# A nanobody against a MATH domain-containing protein from Brassicaceae

Target: MGLEFRAKNQHLRTACMNVLLSLIETLCQSPQELSEEDLVEADNALAYMKDAGFKVDWLKKKLEEVK

Starting nanobody, numbered sequentially along the chain: QVQLVESGGGLVQAGGSLRLSCAASGNISSLHVMGWYRQTPGSQRELVATIAALGGRYAGNTNYVDSVKGRFTISGDNAKNTVYLQMSSLKPEDTAVYYCNLFQFGRYDYGAEDYWGQGTQVTVSS

Predicted complex (target, then binder):
């Protein structure tokens, strides 16, 4: 049984890609603008995306560096 | 709970322009995606455009279906959790019900959260 809804739903895949690109831009350009709550929400999003099959370990490491 | 309020639809001649608005309210995460989808009778709802927000800002990270590139522009108002779809060079094939969508991660709650507006009709006459 895999993660059927996440892996098969093109709408959700598109939303996740937009989030990844936004995280990359912010972490590279202006990480100081992220609040503690923003960092928690980013962690939740990356965990969700990893379960859905996205390759995000490198970005999780970058997020930890900002903390 | 998130509520989406759409406006701006209507009747317009081919070649004309319309601007759709979608205001989001409620428990909105600082990290979310808003977008526009459209549907004609007998078809599945299709993507039109999306834009992501982080830190309460719409960062300009956008995605468009190929058929609207160069004609439609999605943008966001950082202060209001509101997105706009500026539609230009409208064609009869753009006639559809346009739905606003908000997607956010709710790991604390119930995983992914997906909210839809009621839809606004856009009719492009030839």
């Amino acid at each position: 049984m895999g993660l059927e809804f996440r892996a098969k739903n093109q709408h959700l895949r598109t939303a996740c890609m937009n989030v990844l690109l936004s995280l990359i831009e912010t972490l590279c350009q202006s990480p100081q603008e992220l609040s503690e709550e923003d960092l928690v929400e980013a962690d939740n999003a990356l965990a969700y995306m990893k379960d859905a099959g996205f390759k995000v370990d490198w970005l999780k490491k970058k997020l930890e560096e900002v903390k | 709970q998130v509520q989406l309020v759409e406006s701006g639809g209507g009747l317009v001649q081919a070649g004309g322009s319309l601007r759709l608005s979608c205001a989001a309210s409620g428990n909105i995460s600082s990290l979310h995606v808003m977008g526009w989808y459209r549907q004609t009778p007998g078809s599945q709802r299709e993507l039109v455009a999306t834009i992501a927000a982080l830190g309460g800002r719409y960062a300009g990270n956008t995605n468009y279906v190929d058929s609207v590139k160069g004609r439609f522009t999605i943008s966001g108002d950082n202060a209001k959790n509101t997105v706009y779809l500026q539609m230009s060079s409208l064609k009869p094939e753009d006639t559809a019900v346009y739905y606003c969508n908000l997607f956010q991660f709710g790991r604390y709650d119930y995983g992914a959260e997906d909210y839809w507006g009621q839809g606004t009709q856009v009719t492009v006459s030839s």

All structures and effects on binding described here come from computation, not from experiment.

## Design 1

Mutating F to L at both positions 103 and 105 is predicted to weaken binding greatly. In the parent's CDR3, F103 rests on target L12 and A15, and F105 on target V19, A45 and Y48. Leucine may fill this hydrophobic surface less well, but the variant has no reliable pose to inspect. Neither mutation is kept.

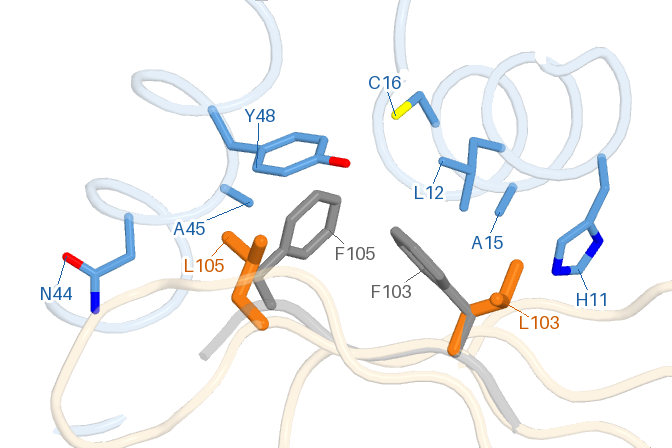
F to L at positions 103 and 105, overlaid on the parent's pose near target L12, A15, A45 and Y48, with old side chains gray, new ones orange and target residues blue. Dashes in these pictures mark polar contacts in a single prediction; the discussion ignores those that don't recur across predictions.

## Design 2

L to Y at position 31, N to G at 101 and F to L at 103 give a large predicted loss. The parent's L31, in CDR1, lies against target V19 and E41, where tyrosine may be too bulky, while its N101 only grazes target H11. With another uncertain pose, the cause stays open, and the parent stands.

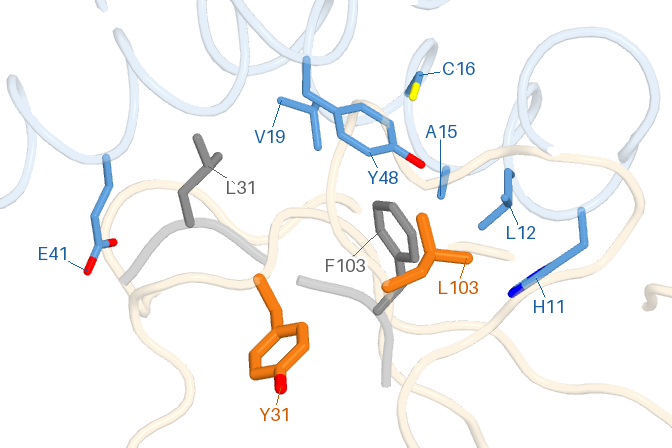
L to Y at position 31 and F to L at 103, overlaid on the parent's pose near target L12, A15, V19 and E41.

## Design 3

L to I at position 31 and A to V at 112 are predicted to strengthen binding. I31 retains leucine's contacts and adds target A42. V112 meets target Y48 as alanine did, plausibly covering more of the ring. Nearby, binder Y110 gains packing on target Y48 and D51 and a hydrogen bond to D51. This design becomes the parent.

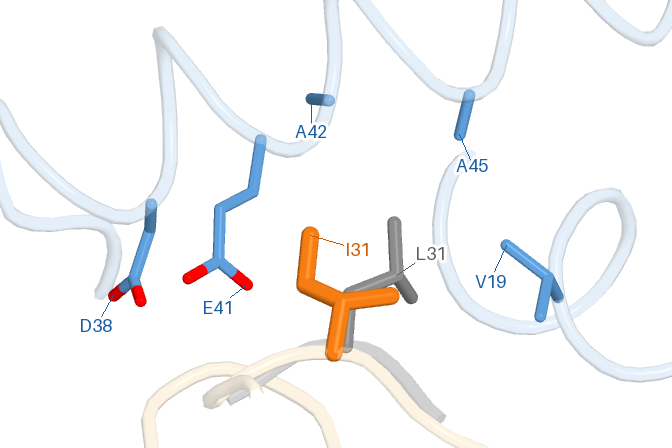
L to I at position 31, beside target V19, E41 and A42.

## Design 4

The combination of G to N at position 55, F to L at 105 and G to Y at 106 brings a steep predicted loss. The parent's F105 spans target C16, V19, A45, Y48 and M49, and its two glycines lie at the edge of contact. Losing the ring or crowding the loops could be responsible, but no dependable pose emerges. All three are discarded.

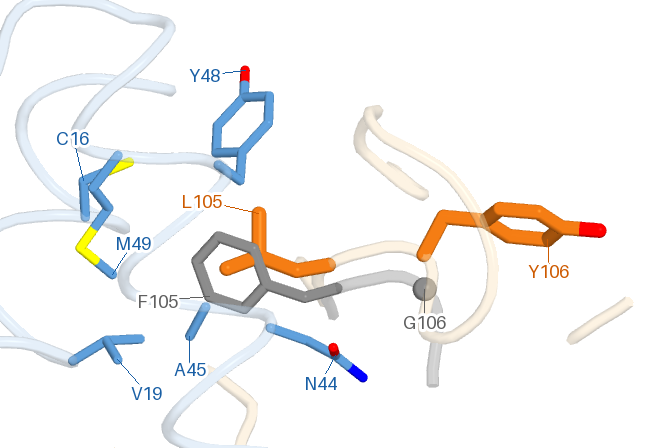
F to L at position 105 and G to Y at 106, near target V19, N44, A45 and Y48.

## Design 5

With G to S at position 106 and R to I at 107, predicted binding is essentially unchanged. Binder residue 107 gives up salt bridges to target E37 and E41 and a backbone hydrogen bond to target N44, which the S106 backbone now bonds instead. The salt bridges seem dispensable, perhaps because water competes for them. The parent stays.

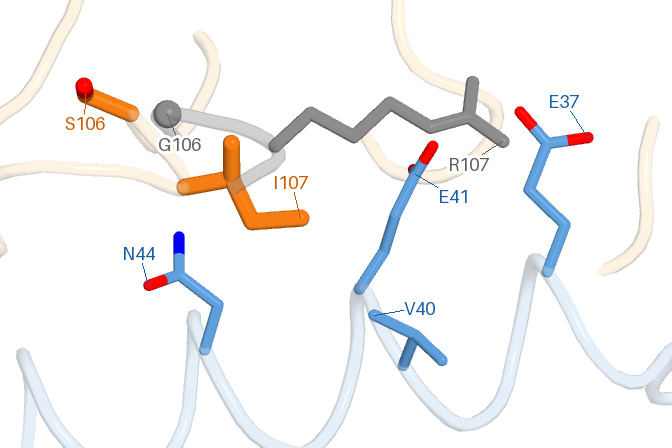
G to S at position 106 and R to I at 107, near target E37, E41 and N44.

## Design 6

I to L at position 31, F to V at 103 and Q to D at 104 yield a predicted gain. The restored L31 drops target A42, V103 still covers target L12 and A15, and residue 104 makes no lasting contact either way.

Binder F105 now reaches target A15, and binder D114 packs against target H11 and L12, so the smaller valine may let its neighbours settle closer. That comes despite losing the R107 salt bridges and binder Y37's hydrogen bond to target H11. The three mutations go forward together.

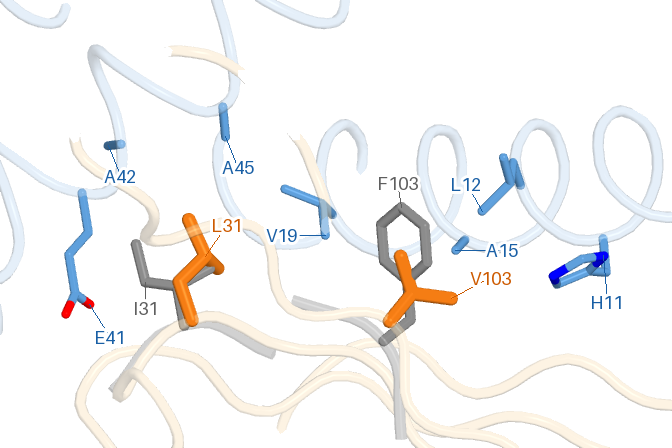
I to L at position 31 and F to V at 103, near target L12, A15, V19 and E41.

## Design 7

Changing L to M at position 31, R to K at 107 and Y to I at 110 is predicted to weaken binding. M31 and K107 preserve their predecessors' contacts, but I110 loses the tyrosine's packing on target N44 and A47. That is the likeliest cause, though it is not tested alone. The parent is retained.

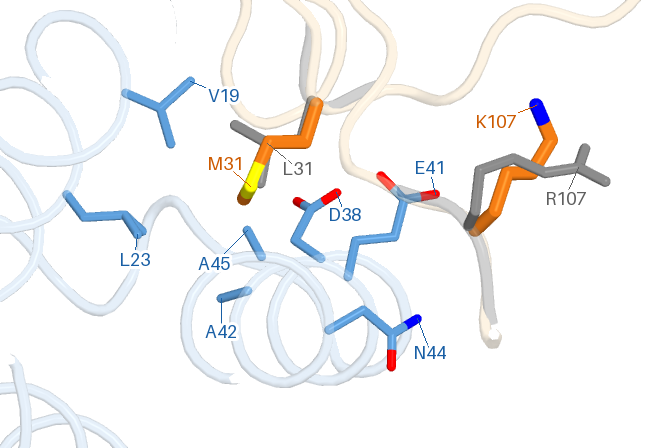
L to M at position 31 and R to K at 107, near target V19, E41, A42 and N44.

## Design 8

D to S at position 109 is predicted to strengthen binding. The aspartate had no stable contact, whereas serine packs against target N44 and makes a main-chain hydrogen bond with the backbone of target Y48. The binder's G106 backbone also bonds to N44. A small, uncharged residue probably lets CDR3 lie closer to this helix. This is the new parent.

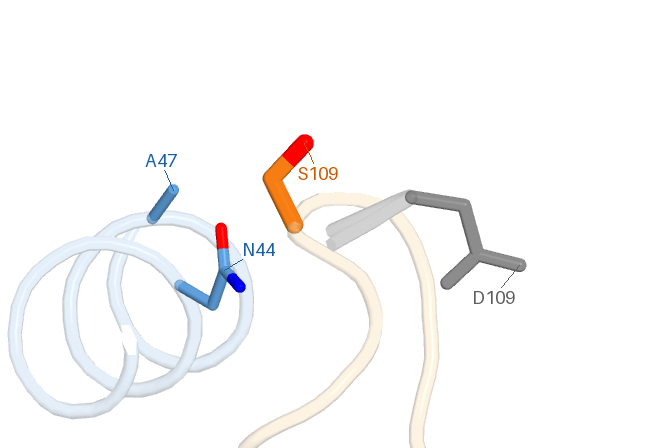
D to S at position 109 near target N44 and A47, with the old binder overlaid on the new pose.

## Design 9

R to Y at position 107 makes no appreciable difference to predicted binding. Both residues merely brush target N44, which probably explains the tolerance, although binder S109 loses its packing there. The arginine stays.

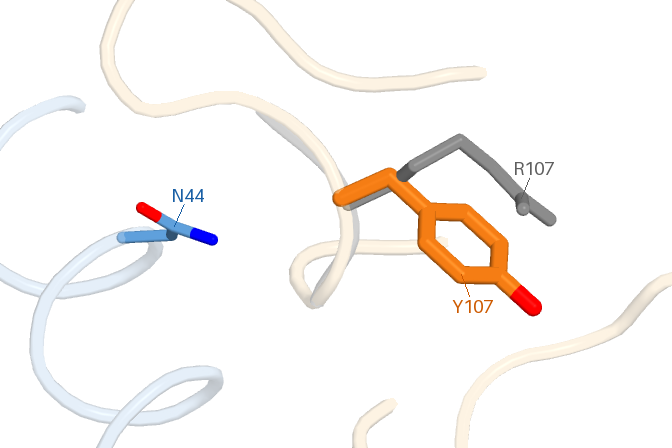
R to Y at position 107, beside target N44.

## Design 10

A predicted loss follows from S to H at position 109. Histidine hydrogen-bonds to target N44 but forfeits serine's packing there and its backbone bond with target Y48. The larger side chain probably holds the loop away from the helix, and serine is kept.

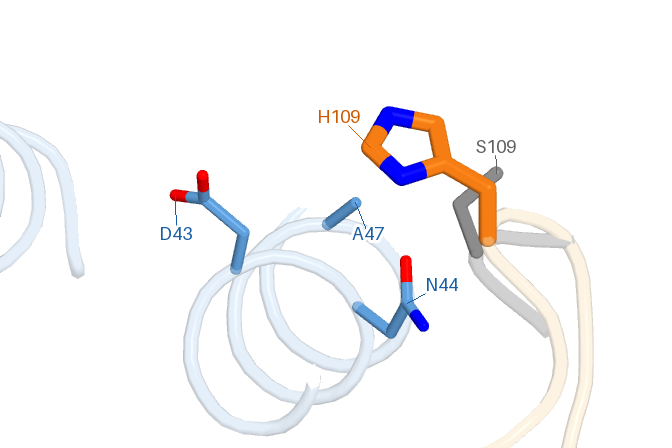
S to H at position 109, near target D43, N44 and A47.

## Design 11

A to Y at position 52, L to K at 54 and G to Y at 111 are predicted to weaken binding sharply. In CDR2, residue 52 trades target N18 for S22. K54 hydrogen-bonds to target T26 but abandons leucine's packing on target S22, L23, T26 and L34, and binder R57 loses its salt bridge to target E33. Residue 111 remains peripheral. The damage seems centred on CDR2, and nothing is carried forward.

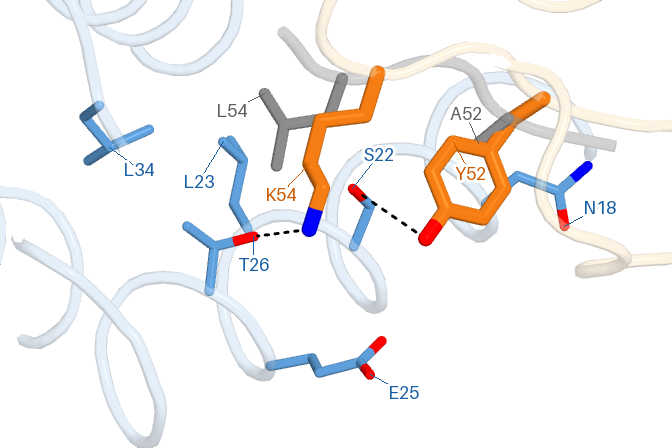
A to Y at position 52 and L to K at 54, near target N18, S22, L23, T26 and L34.

## Design 12

Together, L to I at position 54, G to Y at 55 and Y to L at 108 produce a predicted loss. I54 reaches only target S22 and L23, while residue 108 still hardly meets the target. Y55 adds packing on target E33, L34 and D38. This apparently cannot offset the reduced reach at 54, the broken R57 salt bridge and the loss of binder S109's backbone bond. The parent stands.

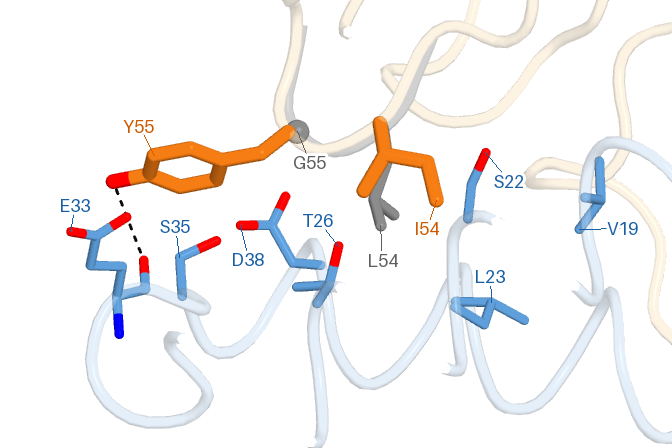
L to I at position 54 and G to Y at 55, near target S22, L23, T26, E33 and D38.

## Design 13

L to A at position 54, S to I at 109 and V to D at 112 cause a large predicted loss. A54 is too short to do more than graze target S22, I109 loses target N44 and Y48, and the charged D112 leaves target Y48. Any of these could contribute, and all are dropped.

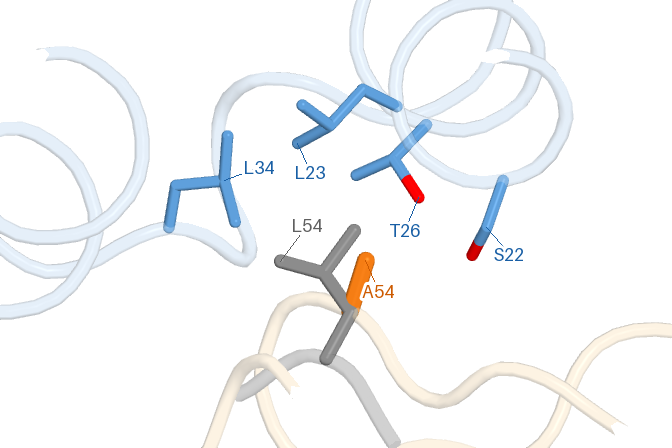
L to A at position 54, facing target S22, L23, T26 and L34.

## Design 14

F to L at position 105, R to H at 107 and S to P at 109 are predicted to weaken binding substantially. L105 retains most of phenylalanine's contacts but misses target A15, and H107 stays marginal. P109 loses both target N44 and Y48, perhaps because proline restricts the loop and lacks a backbone NH. Binder L31 also loses its backbone bond to target E41. The parent is unchanged.

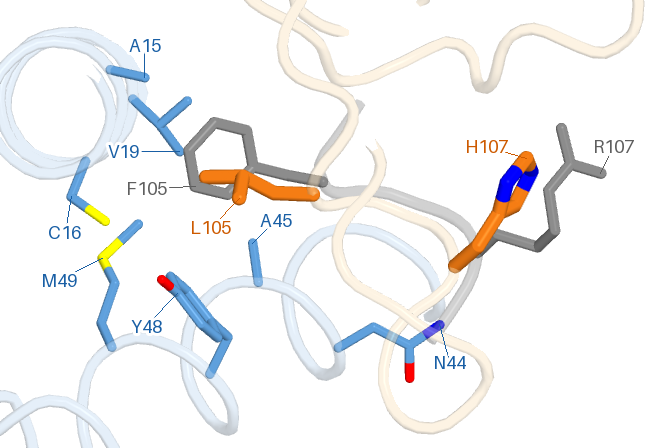
F to L at position 105 and R to H at 107, near target A15, V19, N44 and Y48.

## Design 15

Predicted binding holds level with T to I at position 50. Isoleucine exchanges a hydrogen bond to target N18 for packing on target T14 and N18. The binder's A52 backbone picks up a bond to N18, while some neighbouring packing disappears. These changes seem to cancel, and threonine remains.

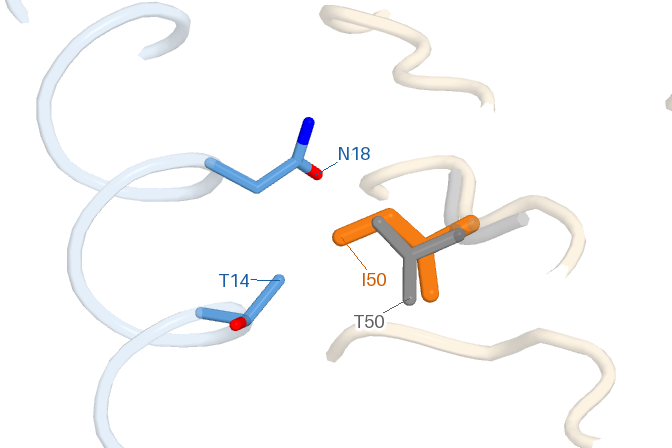
T to I at position 50, beside target T14 and N18.

## Design 16

N to D at position 101 is predicted to weaken binding. Either residue only skims target H11, so the contacts do not explain the result. The added charge may be unwelcome here, and asparagine is retained.

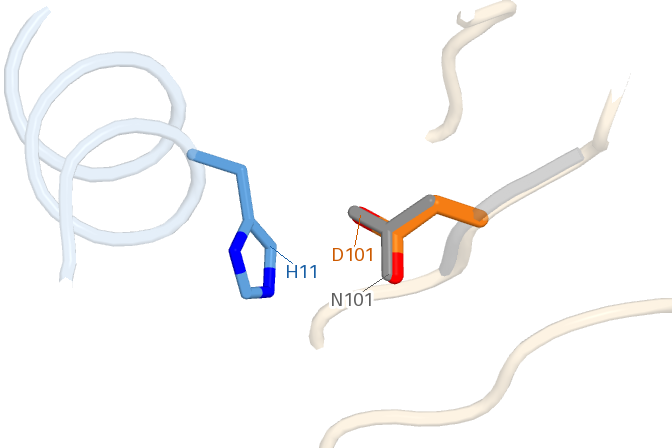
N to D at position 101, near target H11.

## Design 17

For V to T at position 112, the predicted loss is large. Threonine still touches target Y48, but binder S109 loses its backbone bond to that residue. Since a hydroxyl simply replaces a methyl, the site probably needs a nonpolar surface against the ring. Valine stays.

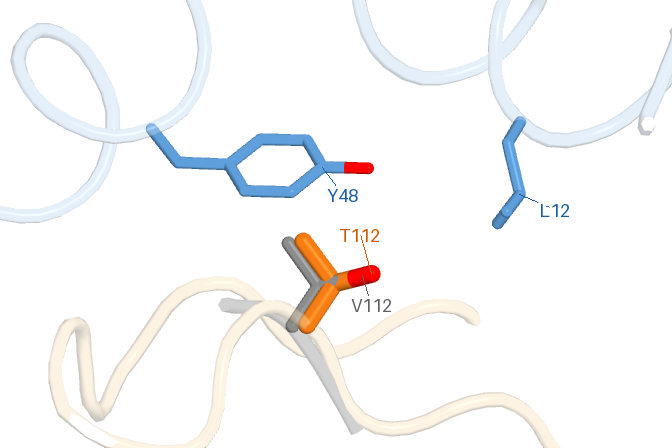
V to T at position 112, near target L12 and Y48.

## What the target wants

The best is design 8, with much stronger predicted binding than the start. It carries F to V at position 103, Q to D at 104, D to S at 109 and A to V at 112.

Final sequence: QVQLVESGGGLVQAGGSLRLSCAASGNISSLHVMGWYRQTPGSQRELVATIAALGGRYAGNTNYVDSVKGRFTISGDNAKNTVYLQMSSLKPEDTAVYYCNLVDFGRYSYGVEDYWGQGTQVTVSS

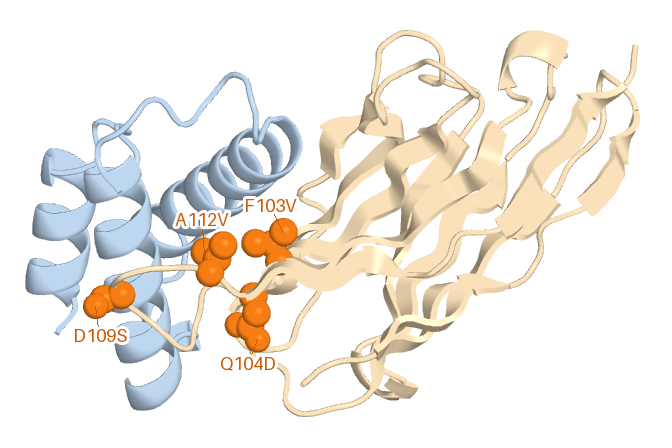
The final complex, with the target pale blue, the binder pale orange and side chains that differ from the start as orange spheres.

The predictions favor hydrophobic CDR3 residues against the target's helices: V103 on target L12 and A15, F105 across target A15, C16, V19, A45 and Y48, and V112 on target Y48. They also favor a small, neutral S109 that lets the backbone approach Y48. Single mutations support the choices at 109 and 112 most directly.

Elsewhere, the preferred designs have leucine or isoleucine at 31 against target V19 and E41, and L54 reaching target L23, T26 and L34. Polar contacts surround this packing: binder S30 with target D38 and E41, binder R57 with target E33, and binder D114 with target H11. Positions 50 and 107 tolerate the substitutions tried.

The predictions argue against polar residues at 112, bulk at 109 and aspartate at 101 or 109. Leucine at 105 and replacements for L54 also look unfavorable, although those were only tried alongside other mutations.